Side-chain swaps in a minibinder against an HNH endonuclease

A histidine on a strand of the target, an HNH endonuclease from Pseudomonadota, stood out in the binding site, lying beside a hydrophobic patch and meeting both polar and nonpolar side chains of the binder. All structures and effects on binding described here came from computation, not from experiment.

Target sequence: MPILNEPVILSDESLAVIRAKTNAPGFNYTSWGDADLEAVRCEIRNHYRDVQRLACVYCQAPVATRSAQGAPVEHIVPKSQHVGFMFEPKNLCVICPDCNEYKGKREVLVEPVLVAGRVNYPTNRMAFRIMHPHYDEYEDNIMRHNKVYVECSDKGGYTIYICNLNRFFRKFGRCDEFVNDAELVRRSERFYEDGRVDL

Starting binder sequence: RRLFEFNRREFDFFEEFKRIFDRHGRRDDERFERRFERELKRRGFSEEEILRLLFLLMSMLAVRRRGDEVKLSAEEHGGRVFILLRR

The predicted pose of the binder on its target:
């Protein structure tokens, strides 16, 4: 079962506001923050805050119960990359501020050029490089225990990377989860490249 | 492919626990992780040491969950032990 299975069903009032907004001159990805979309943002945030049981879809840490700033609405495909998906229910969820900051505007599509000209949101989970909250199961992609995250798939690995999910470990456990010393890696690879197992 | 850096005490514990890991099937990984963490706490390992060792254990479990064989090697350098996990 996917992380999310109840995409938002927007009210008629919100749909009317969205239609007026998207048809207005000057509409672009920065319009998301405009004052006339406040009720729409609240409807979306409240829906996903509830169905996610107050957990970020990526790190699973709590999101704020009241503060909008503590429960950012996530555009899974960033709105700066595809403005047409801004209000797509399956492109929406809530995340924590840290995941929001780290993920930013990073690319999430396998073939973004093919999607850039499309009106319809991709329906195939294989269109995404990340674990998609509406299409993928968390435990198929990421193993999580005690603030440690390990990939179970390439999509899980990319999600851990762009959201910096091991940020607690990196800060308090020893700088990086991967050794960056090329000499030590190269020396160790001699033993492993031969397929020998010492343990 | 991942490379982990440990002190001798961490490595000695892991080497001891590796035998238990080898007999652990793919059943109830969460319970196995809790058992591992509980033993580390009982022996007085620091939070940082526990996180590093959990990371290695969880990485090994993830490899096994994918249906792959866990391949580990170790090399000591300068009083530190480096463990390479191949995928």
């Amino acid at each position: 079962m996917p992380i999310l299975n109840e995409p938002v069903i927007l009210s008629d009032e919100s749909l009317a506001v969205i239609r007026a907004k998207t048809n207005a001159p000057g509409f672009n990805y920065t319009s998301w923050g405009d004052a006339d979309l406040e009720a729409v943002r609240c409807e979306i945030r409240n829906h996903y805050r509830d169905v996610q049981r107050l957990a970020c879809v990526y790190c699973q840490a709590p999101v704020a119960t009241r503060s909008a700033q503590g429960a950012p609405v996530e555009h899974i495909v960033p709105k700066s990359q595809h403005v047409g998906f801004m209000f797509e229910p399956k492109n929406l969820c809530v995340i924590c501020p840290d995941c929001n900051e780290y993920k930013g505007k990073r690319e999430v599509l396998v073939e973004p050029v093919l999607v850039a000209g499309r009106v319809n949101y991709p329906t195939n989970r294989m269109a995404f490089r990340i674990m998609h909250p509406h299409y993928d199961e968390y435990e198929d992609n990421i193993m999580r225990h005690n603030k440690v995250y390990v990939e179970c798939s390439d999509k899980g690995g990319y999600t851990i990377y762009i959201c910096n999910l091991n940020r607690f470990f990196r800060k308090f456990g020893r700088c990086d989860e991967f050794v960056n010393d090329a000499e030590l890696v190269r020396r160790s690879e001699r033993f492993y490249e031969d397929g020998r197992v010492d343990l | 492919r991942r490379l982990f850096e440990f002190n001798r005490r961490e490595f000695d514990f892991f080497e001891e626990f590796k035998r238990i890991f080898d007999r652990h099937g793919r059943r109830d990984d969460e319970r196995f992780e809790r058992r591992f963490e509980r033993e580390l706490k009982r022996r007085g390992f620091s939070e940082e040491e526990i996180l590093r060792l959990l990371f290695l254990l969880m990485s090994m479990l993830a490899v096994r969950r994918r249906g792959d064989e866990v391949k580990l090697s170790a090399e000591e350098h300068g009083g530190r032990v480096f463990i390479l996990l191949r995928r």

The 87-residue binder laid its third helix across that histidine, H145, and the nearby target residues M143, V148, V150, F168 and F169. Below, residues numbered up to 87 belong to the binder and all higher numbers to the target. Each round was compared with the parent sequence, meaning the best design at that point.

1. E47M+S59Q changed third-helix residues that had only grazed the target, E47 at F168 and S59 at V150. Predicted affinity was far lower, and the parent sequence was kept. The variant could not be placed reliably on the target. Glutamine may have been too large for the space beside V150, but its effect could not be separated from the loss of the glutamate.

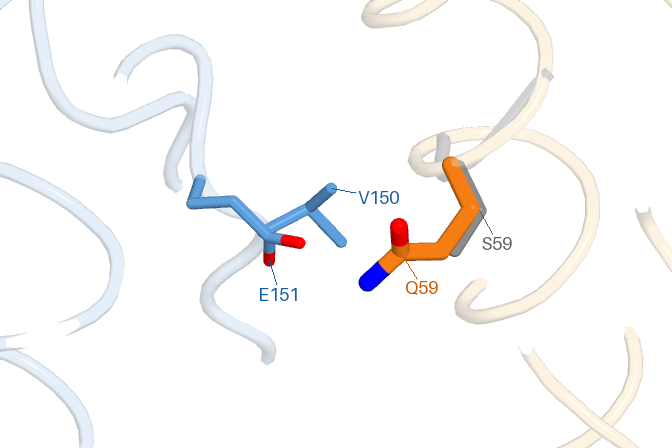
Binder swap S59Q near target V150 and E151, with the designs superimposed, the old side chain in gray, the new one in orange and target residues in blue. Dashes in these pictures mark polar contacts in a single prediction; the description keeps to bonds found in a majority of the models.

2. L54N+S73N replaced a third-helix leucine that rested against H145 and a second-strand serine that skimmed the target's tail, V197 to L199. The pair gave much lower predicted affinity. No dependable binding mode emerged. A short polar amide plausibly made a poor substitute for leucine against the histidine ring, although N73 may also have contributed.

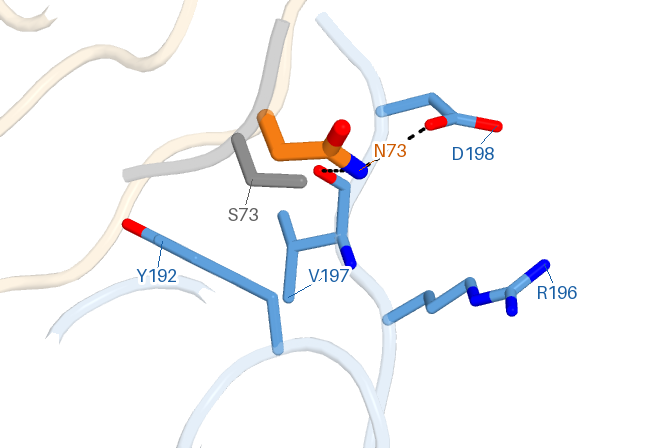
Binder swap S73N with target Y192, R196, V197 and D198.

3. A62V enlarged a third-helix alanine that had scarcely reached M143, V150, E151 and C152. Predicted affinity was higher, and the swap entered the parent sequence. V62 sat against M143, V150 and C152, suggesting that its added methyl groups filled a hydrophobic gap. Nearby, binder L51 gained contact with V148, while F55 lost contact with N166.

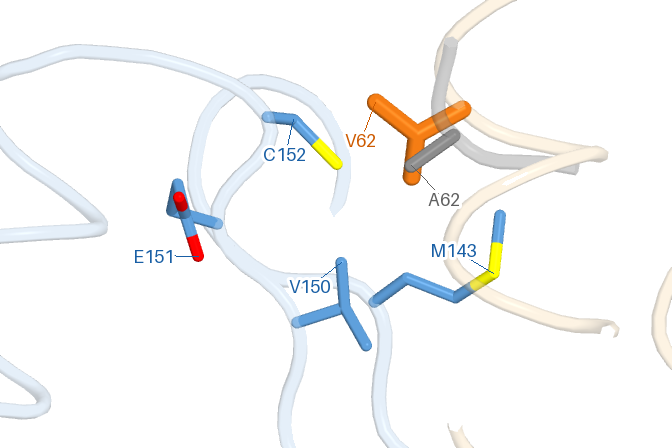
Binder swap A62V with target M143, V150, E151 and C152.

4. F55M+M58Y altered the middle of the third helix, where F55 covered V148 and V150, and M58 touched both valines as well as M143, R144 and H145. The result was far lower predicted affinity. The modelled complex was too uncertain to show new contacts. A rigid tyrosine may not have fitted where methionine could bend, and removing the ring at 55 may have added to the cost.

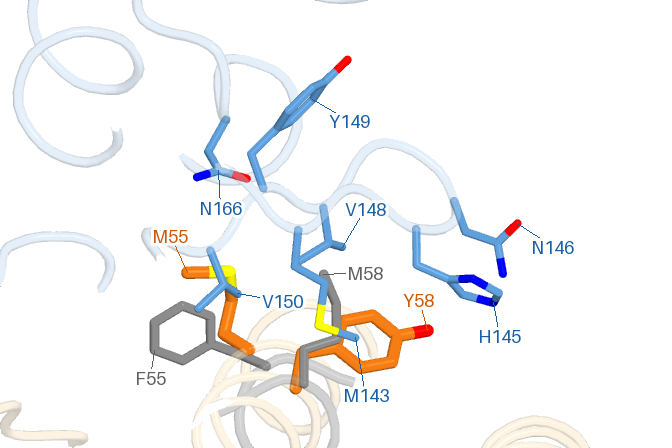
Binder swaps F55M+M58Y with target M143, H145, N146, V148, Y149, V150 and N166.

5. R1M replaced the binder's first residue, a loop arginine in marginal contact with E189. Predicted affinity was essentially unchanged, so the parent sequence stayed as it was. M1 only brushed L184, V185 and S188, and apparently neither side chain was buried enough to matter.

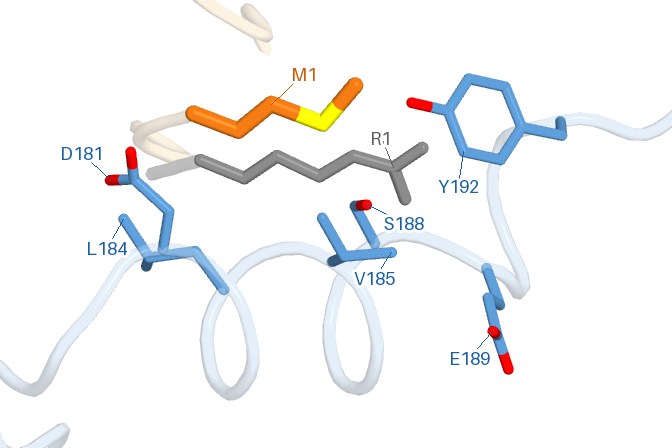
Binder swap R1M with target D181, L184, V185, S188, E189 and Y192.

6. In E47F+L54M, the glutamate had formed a salt bridge with K147 in the parent sequence, and the leucine had leaned on H145. This variant had lower predicted affinity. F47 lay against F168 and M54 still met H145, but binder E33 and R34 no longer packed against that histidine. The aromatic contact perhaps failed to repay the lost charge pair, though neither swap was tested alone.

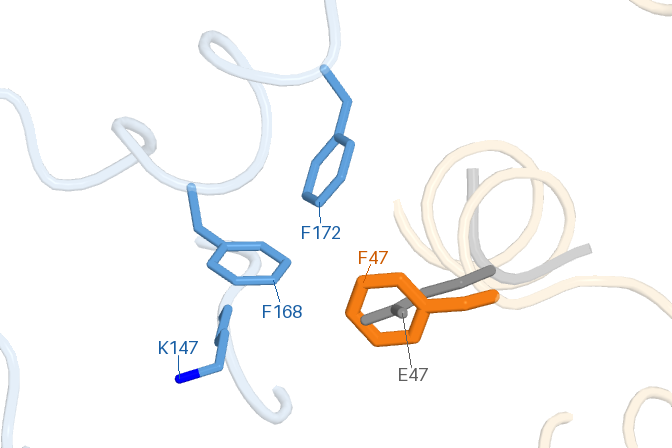
Binder swap E47F with target K147, F168 and F172.

7. E47N+F55H exchanged the partner of K147 for a neutral amide, and the phenyl ring over V148 and V150 for an imidazole. Predicted affinity came out far lower. No trustworthy arrangement of the two proteins was obtained. Likely causes were the missing charge, a polar ring facing the valines, or both.

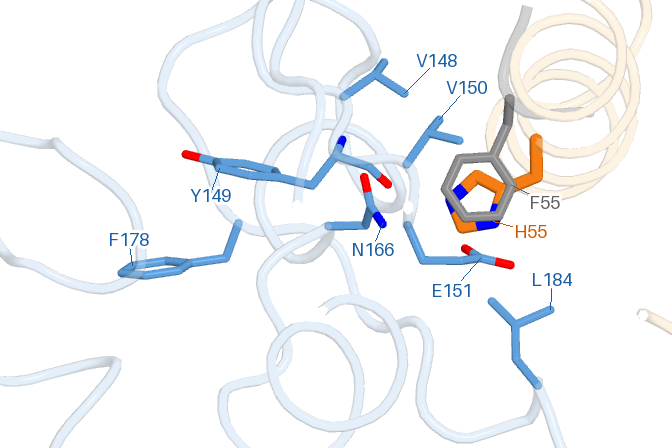
Binder swap F55H with target V148, Y149, V150, E151, N166, F178 and L184.

8. F55L changed only the phenylalanine over V148 and V150, keeping the position hydrophobic. Predicted affinity was lower. L55 touched V148 and F172 but not V150, and binder R65 lost its hydrogen bond to the E139 backbone. Hydrophobicity alone therefore seemed insufficient, and the reach and flat face of the ring probably counted.

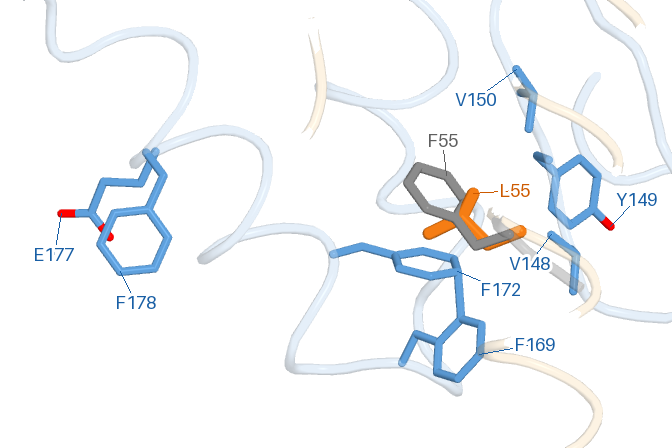
Binder swap F55L with target V148, Y149, V150, F169, F172, E177 and F178.

9. M58L put a branched side chain in place of the methionine that spanned M143, R144, H145, V148 and V150. There was no appreciable change in predicted affinity, and M58 was retained. Leucine reached the same target residues, implying that a nonpolar side chain of similar volume sufficed without the sulfur.

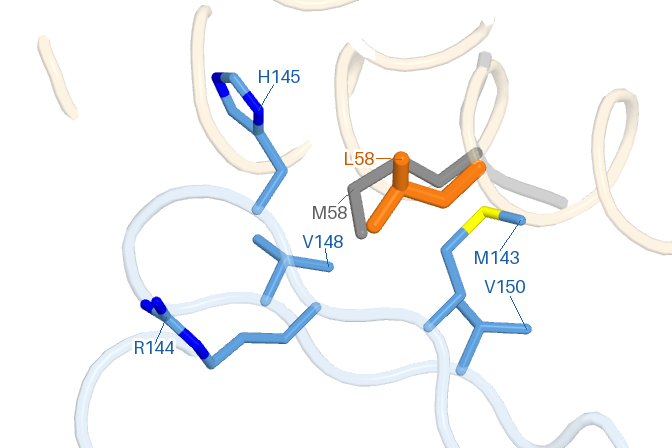
Binder swap M58L with target M143, R144, H145, V148 and V150.

10. E33W+S73Y introduced aromatics at a second-helix glutamate that touched and hydrogen-bonded to H145, and at the serine lying just within reach of V197 and D198. Predicted affinity was far higher, and both swaps were carried forward. W33 kept both kinds of contact with H145, while Y73 settled against S188 and Y192. Elsewhere, binder K18, D28 and E48 gained contacts with L199, M143 and G173, respectively. The larger rings probably buried more surface, but the share owed to each was unresolved.

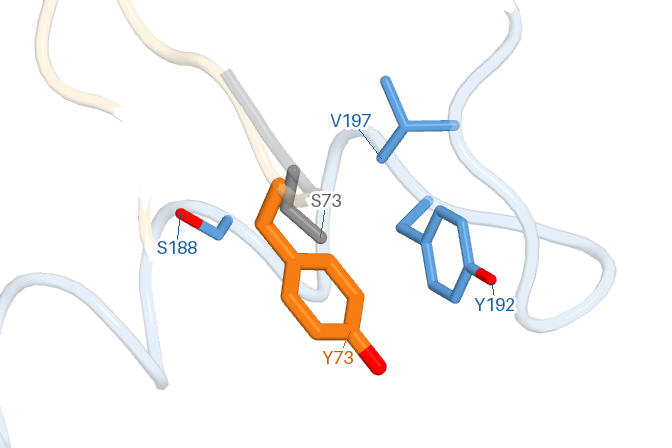
Binder swap S73Y with target S188, Y192 and V197, with the designs superimposed.

11. W33Q+F55W replaced the tryptophan on H145 and enlarged the phenylalanine that now contacted V148, V150 and F169. Relative to the parent sequence, predicted affinity was lower. Q33 still touched and hydrogen-bonded to H145, whereas W55 left V150 and reached C175 and D176. The indole may have been too bulky to sit over both valines, and glutamine may have covered the histidine less well.

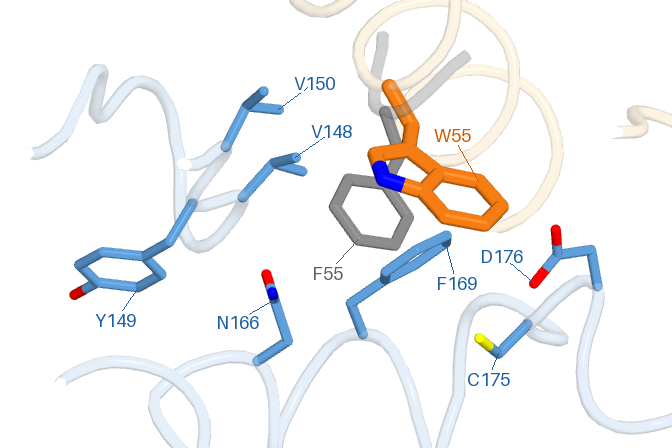
Binder swap F55W with target V148, Y149, V150, N166, F169, C175 and D176.

12. L51R+M58Q changed a third-helix leucine nestled among N146, V148, F168 and F169, together with the methionine lying across M143 to H145 and the valines. Much lower predicted affinity followed. The binder had no well-defined position on the target, consistent with the cost of burying charged or polar groups in a largely nonpolar patch.

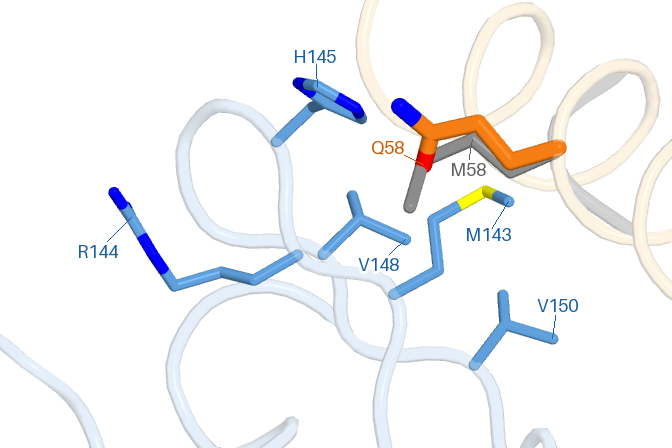
Binder swap M58Q with target M143, R144, H145, V148 and V150, with the designs superimposed.

13. A74Y enlarged a second-strand alanine in glancing contact with V197. Predicted affinity stayed about level, and the swap was not adopted. Y74 hardly met L199, and binder F14, K18 and L72 lost their contacts with that residue, while R65 regained its hydrogen bond to the E139 backbone. These changes may have offset one another.

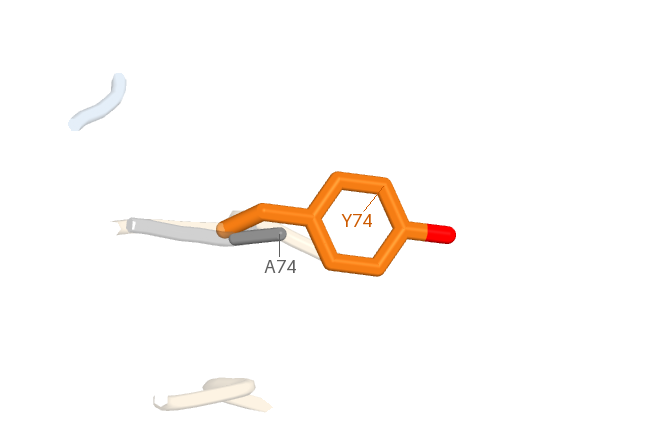
Binder swap A74Y, with the designs superimposed and no target residue near enough to draw.

14. E47Q+K71Y neutralized the glutamate that paired with K147 and touched F168, and replaced a loop lysine at the fringe of Y192. The variant's predicted affinity was far lower. Its contacts could not be assigned with confidence. Because glutamine nearly preserves the shape of glutamate, lost charge was a plausible cause, but a disruptive Y71 could not be excluded.

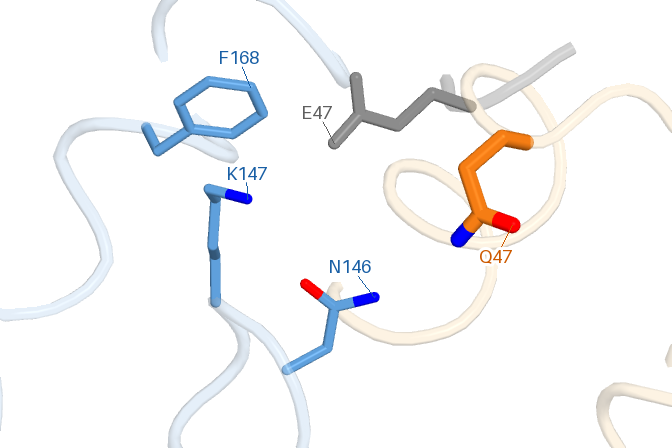
Binder swap E47Q with target N146, K147 and F168, with the designs superimposed.

15. R1M+R86E changed loop arginines at either end of the binder, which by then formed salt bridges with D181 and E189, respectively. Predicted affinity was higher, and the variant became the parent sequence. E86 hydrogen-bonded to Y192, while M1 lay loosely near L184, S188 and Y192. Binder L3 gained contact with F191, Y73 reached D198, and L72 formed a main-chain hydrogen bond with L199. Better seating of the target's C-terminal region may have outweighed the lost salt bridges. Round 5 hinted that R86E mattered more, but had tested R1M in a different parent sequence.

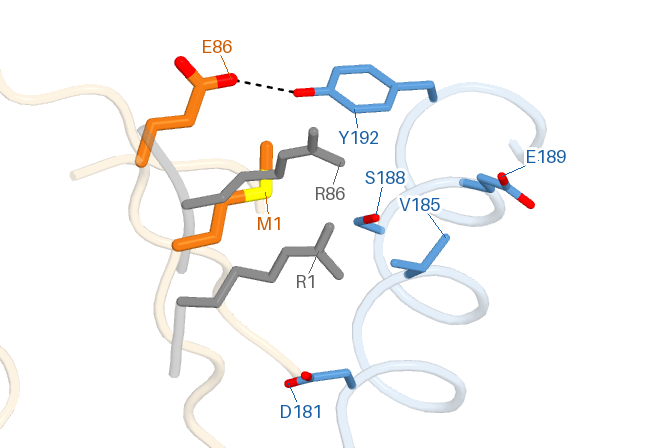
Binder swaps R1M+R86E with target D181, V185, S188, E189 and Y192.

16. W33A+F55L removed the indole bonded to H145 and the phenyl ring that met V148, V150, N166 and F169. Together they left predicted affinity far lower. A33 touched H145 without a hydrogen bond, L55 kept only V148 and F169, and binder D28 lost hold of M143 and H145. The drop exceeded that for F55L in round 8, suggesting a role for W33, although the parent sequences differed.

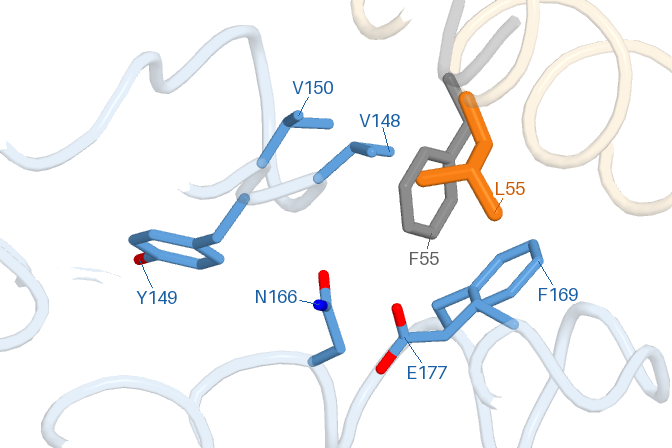
Binder swap F55L with target V148, Y149, V150, N166, F169 and E177.

17. L51V+A74V replaced the leucine contacting N146, K147, V148, F168 and F169, and the alanine that now touched L199 and shared a main-chain hydrogen bond with V197. Predicted affinity was much lower. V51 reached only V148 and F169, V74 made no lasting target contact, and the salt bridge from E47 to K147 disappeared. Valine may have been too short at 51, and its branching may have disturbed the backbone pairing at 74.

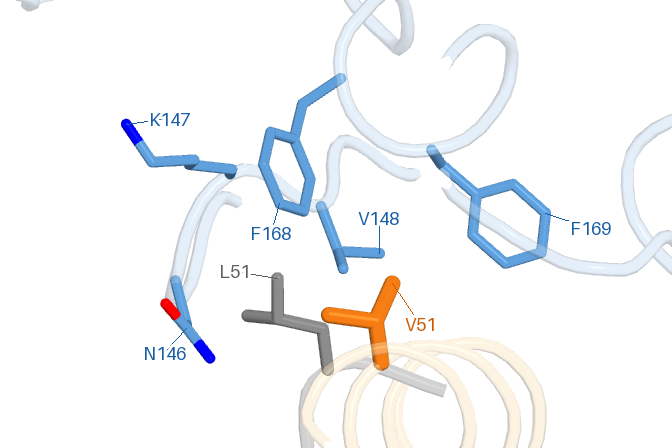
Binder swap L51V with target N146, K147, V148, F168 and F169.

The best design overall was that of round 15, which carried R1M+E33W+A62V+S73Y+R86E. Its interface was modelled with confidence, and its predicted affinity was far higher than that of the starting binder.

Final binder sequence: MRLFEFNRREFDFFEEFKRIFDRHGRRDDERFWRRFERELKRRGFSEEEILRLLFLLMSMLVVRRRGDEVKLYAEEHGGRVFILLER

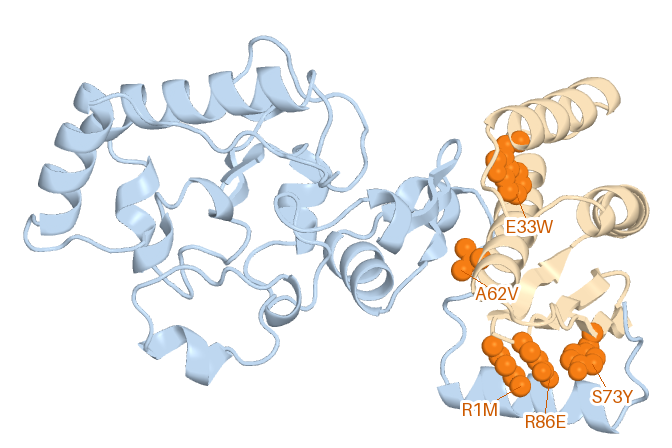
The whole final complex, with the target in pale blue, the binder in pale orange and side chains that differ from the start as orange spheres.

Against this target, the predictions favored a nonpolar helix face over the patch formed by M143, V148, V150, F168 and F169. That meant leucine at binder positions 51 and 54, phenylalanine at 55, methionine or leucine at 58, and valine rather than alanine at 62. Around this core they favored tryptophan at 33 against H145, glutamate at 47 opposite K147, tyrosine at 73 and glutamate at 86 by the target's C-terminal region, and backbone pairing of L72 and A74 with its tail. Of these side-chain preferences, those at 55, 58 and 62 rested on single swaps, and the rest were inferred from pairs. The changes to avoid, on the same evidence, were polar or charged groups in the hydrophobic face, a smaller or bulkier residue at 55, a shorter one at 51, and loss of the negative charge at 47.